Interviewer: The target is the Pcc1-like subunit of the KEOPS complex from Haloarcula: MTAPHQTRLTAEYSSADRARAIEQSIRPEINDIEGDRTTARLSRDGQRVELTVAASDLVALRAGINTWLTLRGVAENALVGRK

The starting design is an 88-residue minibinder: PSIVERILAAAEGKVSAEEGRRMFREFERSHPPSERREARLVARLVLSPSLSAAERRQAIENFVETVGEDRLDLLNAEVAAVAWLRAQ

Structure prediction before any mutation:
Amino acid sequence: MTAPHQTRLTAEYSSADRARAIEQSIRPEINDIEGDRTTARLSRDGQRVELTVAASDLVALRAGINTWLTLRGVAENALVGRK
Amino acid sequence: PSIVERILAAAEGKVSAEEGRRMFREFERSHPPSERREARLVARLVLSPSLSAAERRQAIENFVETVGEDRLDLLNAEVAAVAWLRAQ
Repeated sequence: MTAPHQTRLTAEYSSADRARAIEQSIRPEINDIEGDRTTARLSRDGQRVELTVAASDLVALRAGINTWLTLRGVAENALVGRK
Repeated sequence: PSIVERILAAAEGKVSAEEGRRMFREFERSHPPSERREARLVARLVLSPSLSAAERRQAIENFVETVGEDRLDLLNAEVAAVAWLRAQ
């Protein structure tokens, strides 16, 4: 699927086990990122977790990014503490 | 046992399916879904088979530092709920 607006957001963790835990914590929440105007894809490769958000307009894209950053922040704070 | 130790026991599968179901239903009755999202994310992290026991304890302690001990009932209920769902 191609959409006019998309972005890839990556984070790298100190181990593959930690990256997997982050991925598993967030994956059930992908529906909150997706909507009528957005799609989202979460993947992990070793220590790297990547979210790709594709959207039909910049407002939808920004909303998707903000949701993901919020969810990731919650999981990261639990894993490693406040930044 | 402290509530932290009870949460760790649930994470290690020491909570029966019946007990988990009971805790989840009681928790749902008293808490709206919007209040549970952060605890649920952390519960899934605590229950991750990829984390060591020390990492699980640290995640629970980090949650306490973020939300206060008064909110540990949310985490305990979500850990029990996720553990129950995995036992299905």

Where do they meet?

Designer: On a mostly helical target surface, where hydrophobic Ala21, Leu71, Val74, Ala78 and Leu79 lie beside polar Gln24, Ser25 and Glu29. The binder's third helix lays Leu41 and Leu45 there, while its Arg37, Arg40 and Arg44 form salt bridges with target Glu29. The following loop and fourth helix extend the interface. All structures and binding effects here are predicted, not measured.

Interviewer: Each candidate is compared with the template, the best design so far. What happens to binding when the binder carries L41Y?

Designer: It probably deteriorates sharply. Binder Leu41 rests against target Glu29, Leu71 and Val74, and its backbone hydrogen-bonds to Ser25. With tyrosine, no reliable binding arrangement emerges, so it is only an inference that the ring is too bulky.

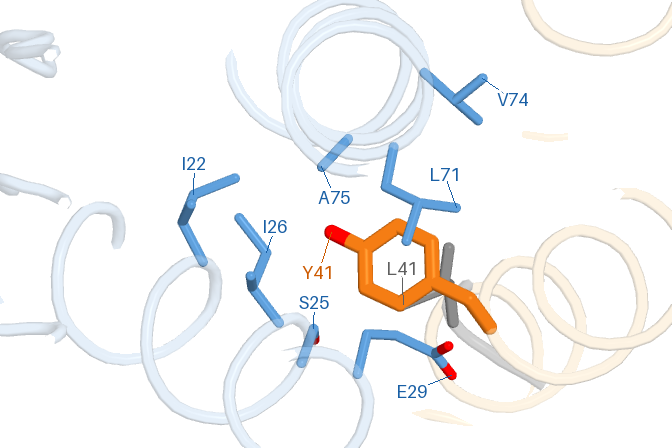
L41Y, with the old side chain gray, the new one orange, and target residues including Ser25, Glu29, Leu71 and Val74 blue. Here and below, any dashes link polar atoms that lie close in one sampled model; the text follows the consensus of the predictions, so the two can differ.

Interviewer: How does T66K affect complex formation?

Designer: It is predicted to leave it about the same. In the binder's fourth helix, Thr66 only grazes target Arg82, whereas lysine lies against Asn77. Hydrogen bonds to target Gln24 and Ser25 disappear elsewhere, perhaps offsetting any gain.

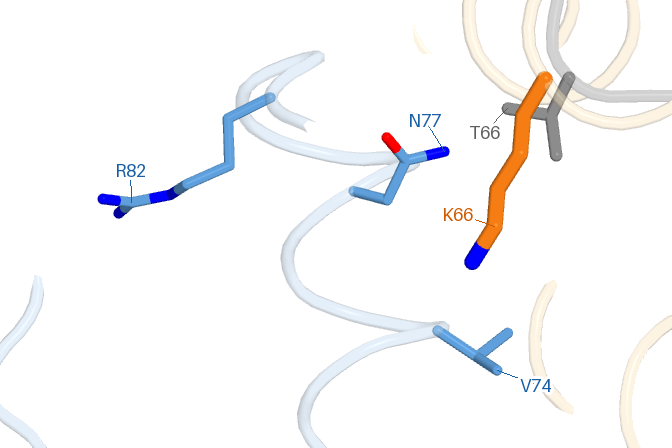
T66K with target Val74, Asn77 and Arg82.

Interviewer: Is S48T positive, negative or null for affinity?

Designer: Negative, most likely. Binder Ser48, in the loop, touches target Ala21 and hydrogen-bonds to Gln24. Threonine keeps the contact but loses the bond, and nearby interactions with target Arg20, Ile22 and Ser25 go too. Its extra methyl may disturb the loop's seating.

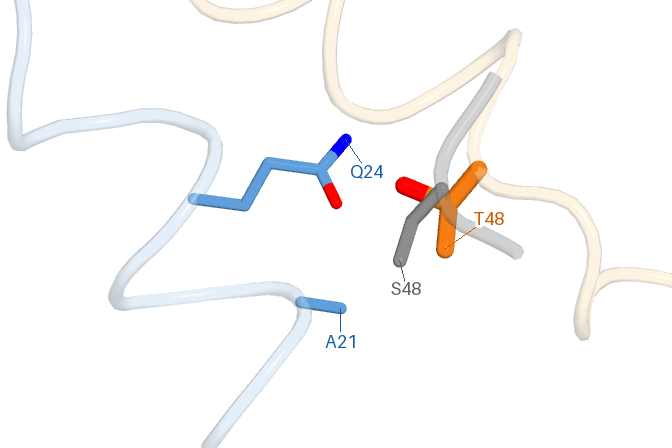
S48T with target Ala21 and Gln24.

Interviewer: What happens to binding with T66D?

Designer: It probably stays level. A glancing contact with target Arg82 gives way to an equally faint one with Asn77, and the new negative charge finds no salt bridge. The starting design remains the template.

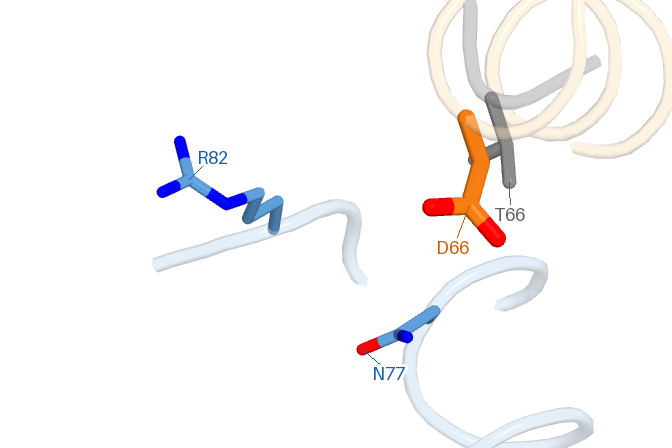
T66D with target Asn77 and Arg82.

Interviewer: What do you expect of L72T for complex formation?

Designer: It is predicted to be strongly favoured, and this candidate becomes the template. Neither residue at this position in the binder's fifth helix makes steady target contact. Elsewhere, binder Leu41 gains target Ala75 while losing Glu29 and its bond to Ser25, and binder Arg37 trades its Glu29 salt bridge for contact with target Asp32. The binder may settle differently, but these contacts don't explain so large a gain.

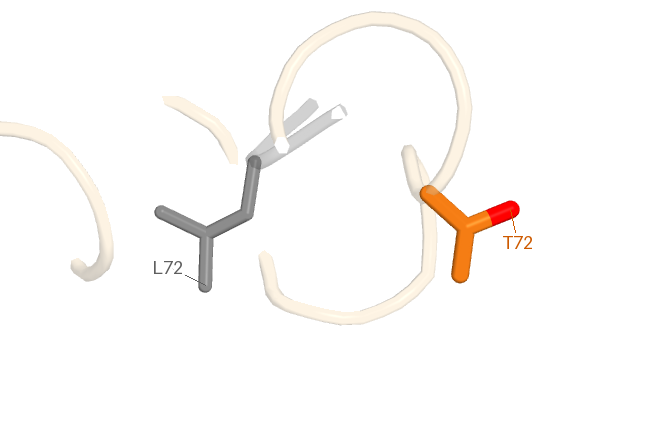
L72T, with the old binder laid onto the new pose and no target residue near enough to draw.

Interviewer: How do you rate S48N for affinity?

Designer: Strongly negative, most likely. Like serine, asparagine touches target Ala21 and bonds to Gln24. However, binder Ser50 loses target Asp17 and Arg20, and a salt bridge to target Asp32 passes from binder Arg37 to Arg40. The longer side chain may displace the loop.

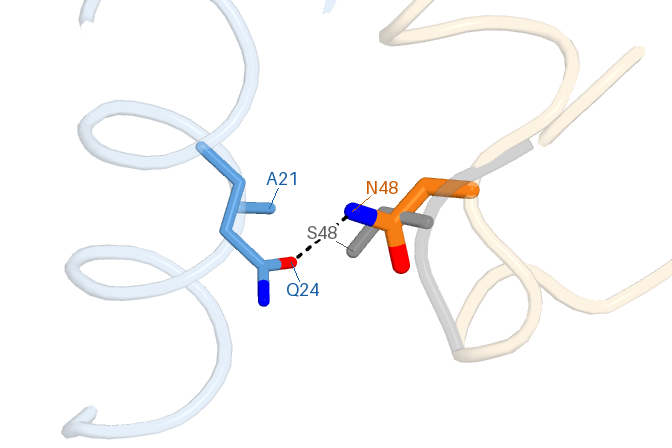
S48N with target Ala21 and Gln24.

Interviewer: What does S34L do to binding?

Designer: Binding probably stays level. Ser34, in the binder's third helix, has no lasting target contact. Leucine reaches target Thr70, apparently too little to matter, so the template keeps serine.

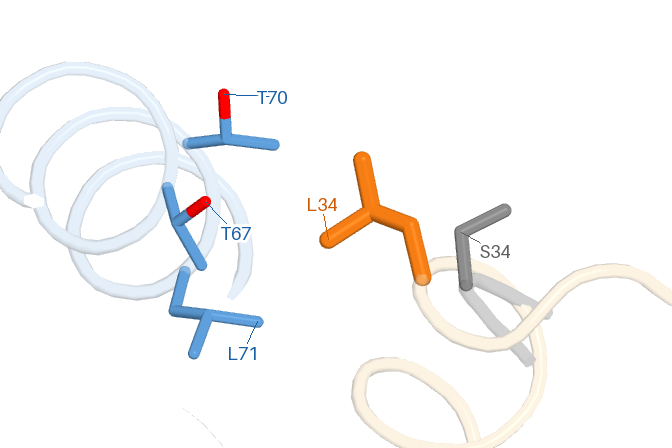
S34L with target Thr67, Thr70 and Leu71.

Interviewer: Predict the effect of L45Y on complex formation.

Designer: It is predicted to be heavily disfavoured. Binder Leu45 nestles among target Ala21, Ser25, Ala75, Ala78 and Leu79. Tyrosine gains Ile22 but loses Ala75 and Ala78. Binder Arg44 also loses its hydrogen bond to the target's Ser25 backbone, and binder Glu55 its salt bridge with target Arg18. The ring plausibly wedges the surfaces apart.

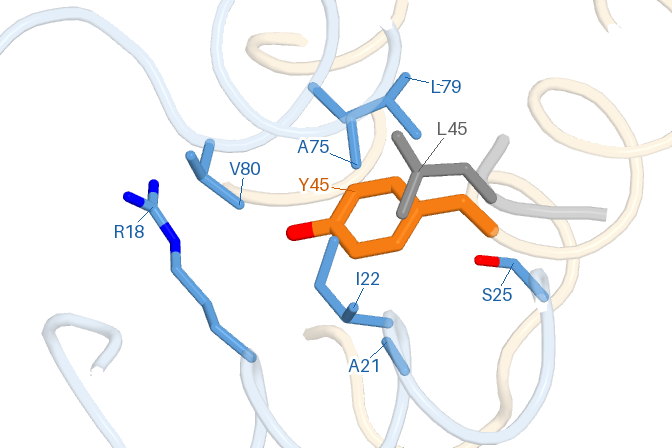
L45Y amid target Ala21, Ile22, Ser25, Ala75 and Leu79.

Interviewer: Positive, negative or null for affinity: L41V?

Designer: Positive, most likely, and the replacement joins L72T in the template. Leucine touches target Ser25, Leu71, Val74 and Ala75, while valine keeps Ser25 and Ala75. Farther away, binder Thr66 settles against target Arg82. A smaller hydrophobic side chain may let the helix seat better, which would also fit the tyrosine result here.

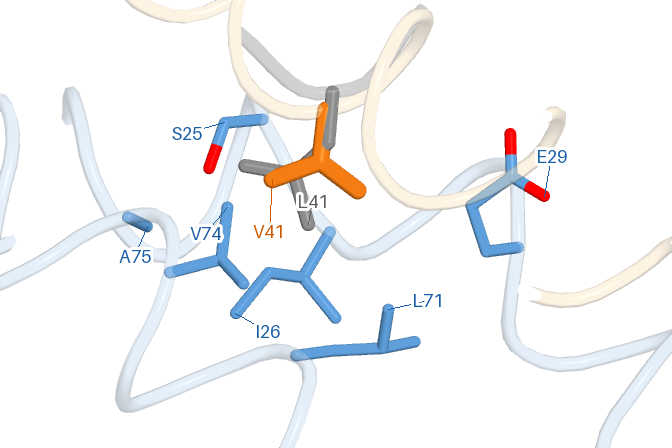
L41V amid target Ser25, Ile26, Leu71, Val74 and Ala75.

Interviewer: What happens to binding when this template carries S48N?

Designer: It probably changes little, and serine stays. Here serine only touches target Ala21, and asparagine exchanges that for a hydrogen bond to Gln24. Binder Ser50 again loses target Asp17, so that loss alone cannot explain the earlier penalty. Perhaps the bond compensates now that it is a gain.

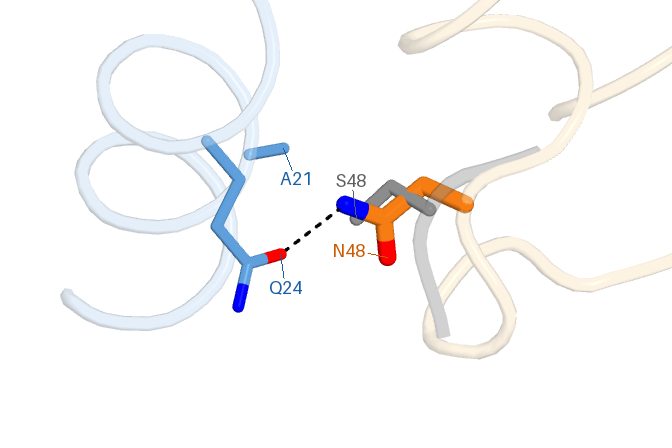
S48N beside target Ala21 and Gln24.

Interviewer: How does complex formation respond to P49N?

Designer: It is predicted to be essentially unaffected. Pro49 in the binder's loop just brushes target Gln24, and asparagine finds no steady partner. Neighbouring contacts reshuffle without apparent net benefit, so proline stays.

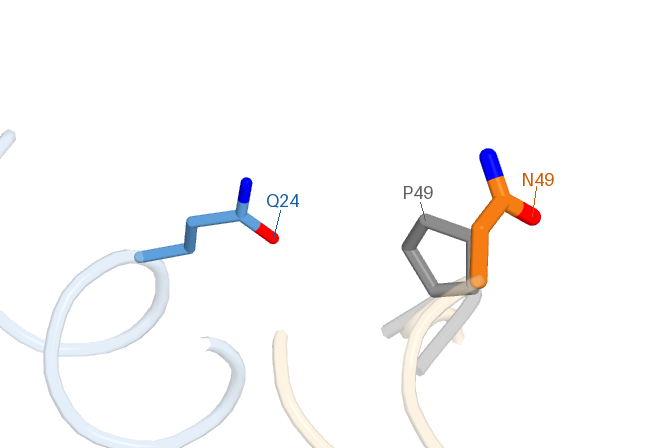
P49N with target Gln24.

Interviewer: How does S34L rate for affinity on the current template?

Designer: Positive, most likely, and it is carried forward. Where serine has no steady contact, leucine now meets both Thr70 and Leu71 of the target. Binder Glu38 and Val41 also gain Thr70 and Leu71 respectively, and binder Arg37 regains its salt bridge with target Glu29. Only L41V separates this from the earlier S34L candidate, suggesting that valine lets Leu34 join a hydrophobic cluster around target Leu71.

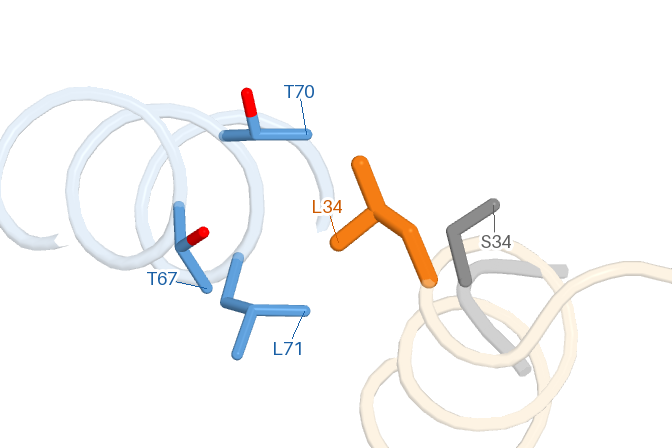
S34L beside target Thr67, Thr70 and Leu71.

Interviewer: What becomes of binding with L45V?

Designer: It probably deteriorates severely. Valine retains target Ala75, Ala78 and Leu79 but loses leucine's contacts with Ala21 and Ser25, and binder Ser48 stops bonding to target Gln24. Valine seems too short to span both target helices.

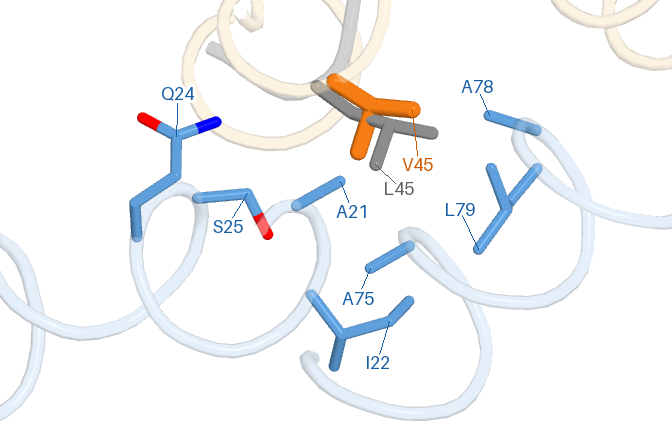
L45V amid target Ala21, Ser25, Ala75, Ala78 and Leu79.

Interviewer: What is the forecast for complex formation with R44N?

Designer: Little change is predicted. Binder Arg44 lies against target Ser25 and Pro28, bonds to the Ser25 backbone and pairs with Glu29. Asparagine merely touches Ser25. New contacts may compensate: binder Arg37 bonds to the target's Glu29 backbone, and binder Ser50 and Leu51 reach target Ala21. The template keeps arginine.

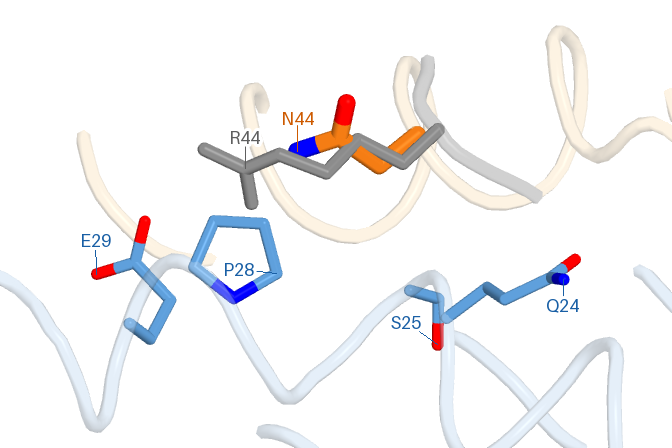
R44N with target Gln24, Ser25, Pro28 and Glu29.

Interviewer: How would you rate L45H for affinity?

Designer: Very negative, most likely. Histidine keeps target Ala78 and Leu79 and bonds to the Ala78 backbone, but gives up Ala21, Ser25 and Ala75. The binder's loop also loses its hold on target Asp17, Ala21 and Gln24. A polar ring appears a poor substitute for leucine in this largely hydrophobic patch.

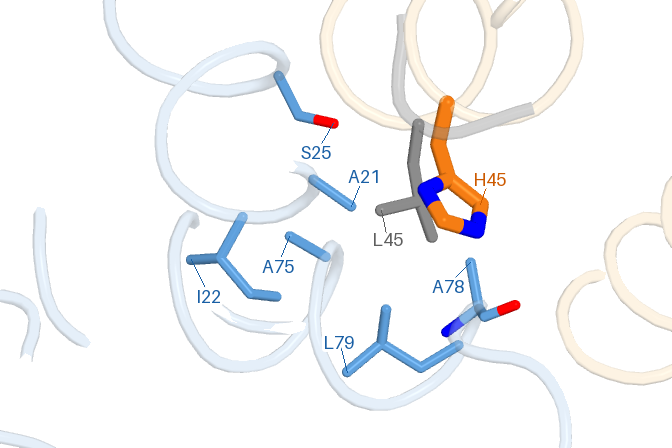
L45H amid target Ala21, Ser25, Ala75, Ala78 and Leu79.

Interviewer: And what happens to binding when this template carries T66K?

Designer: It probably stays level, so threonine remains. Lysine swaps contact with target Arg82 for Asn77, seemingly an even trade at the interface's edge.

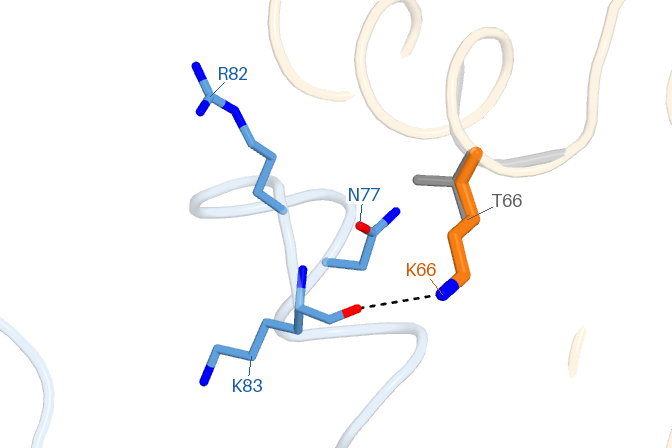
T66K with target Asn77, Arg82 and Lys83.

Interviewer: Which design comes out best overall?

Designer: The one carrying S34L/L41V/L72T: PSIVERILAAAEGKVSAEEGRRMFREFERSHPPLERREARVVARLVLSPSLSAAERRQAIENFVETVGEDRTDLLNAEVAAVAWLRAQ

It is predicted to bind far better than the starting design, with a confidently modelled interface.

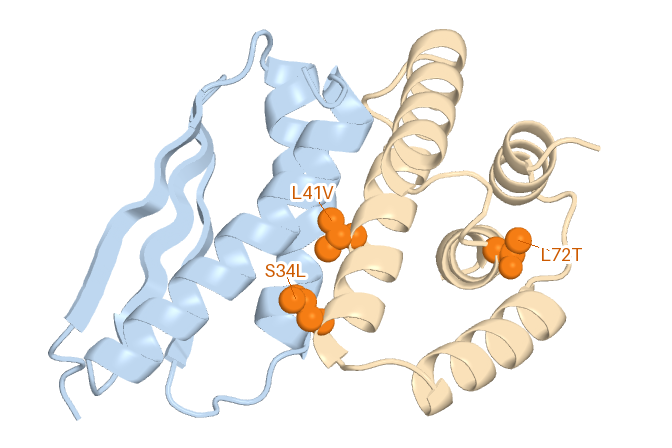
The whole final complex, with the target pale blue, the binder pale orange and the S34L/L41V/L72T side chains as orange spheres.

Interviewer: So what does this target want from a binder?

Designer: The predictions favour aliphatic side chains of particular sizes along the binder's third helix. Leu45 spans the patch from target Ala21 to Leu79. Compact Val41 sits among target Ser25, Ile26, Leu71, Val74 and Ala75 in the final complex, and with it in place, Leu34 usefully covers target Thr70 and Leu71. Away from the interface, binder Thr72 is strongly favoured over leucine, for unclear reasons.

Around that core, the predictions favour small, polar Ser48 facing target Gln24. Binder arginines pair with target Glu29, though Arg44 appears replaceable, and binder positions 49 and 66 tolerate the replacements tried. They argue against tyrosine at binder position 41, against tyrosine, histidine or valine at 45, and against threonine at 48, where asparagine is neutral at best.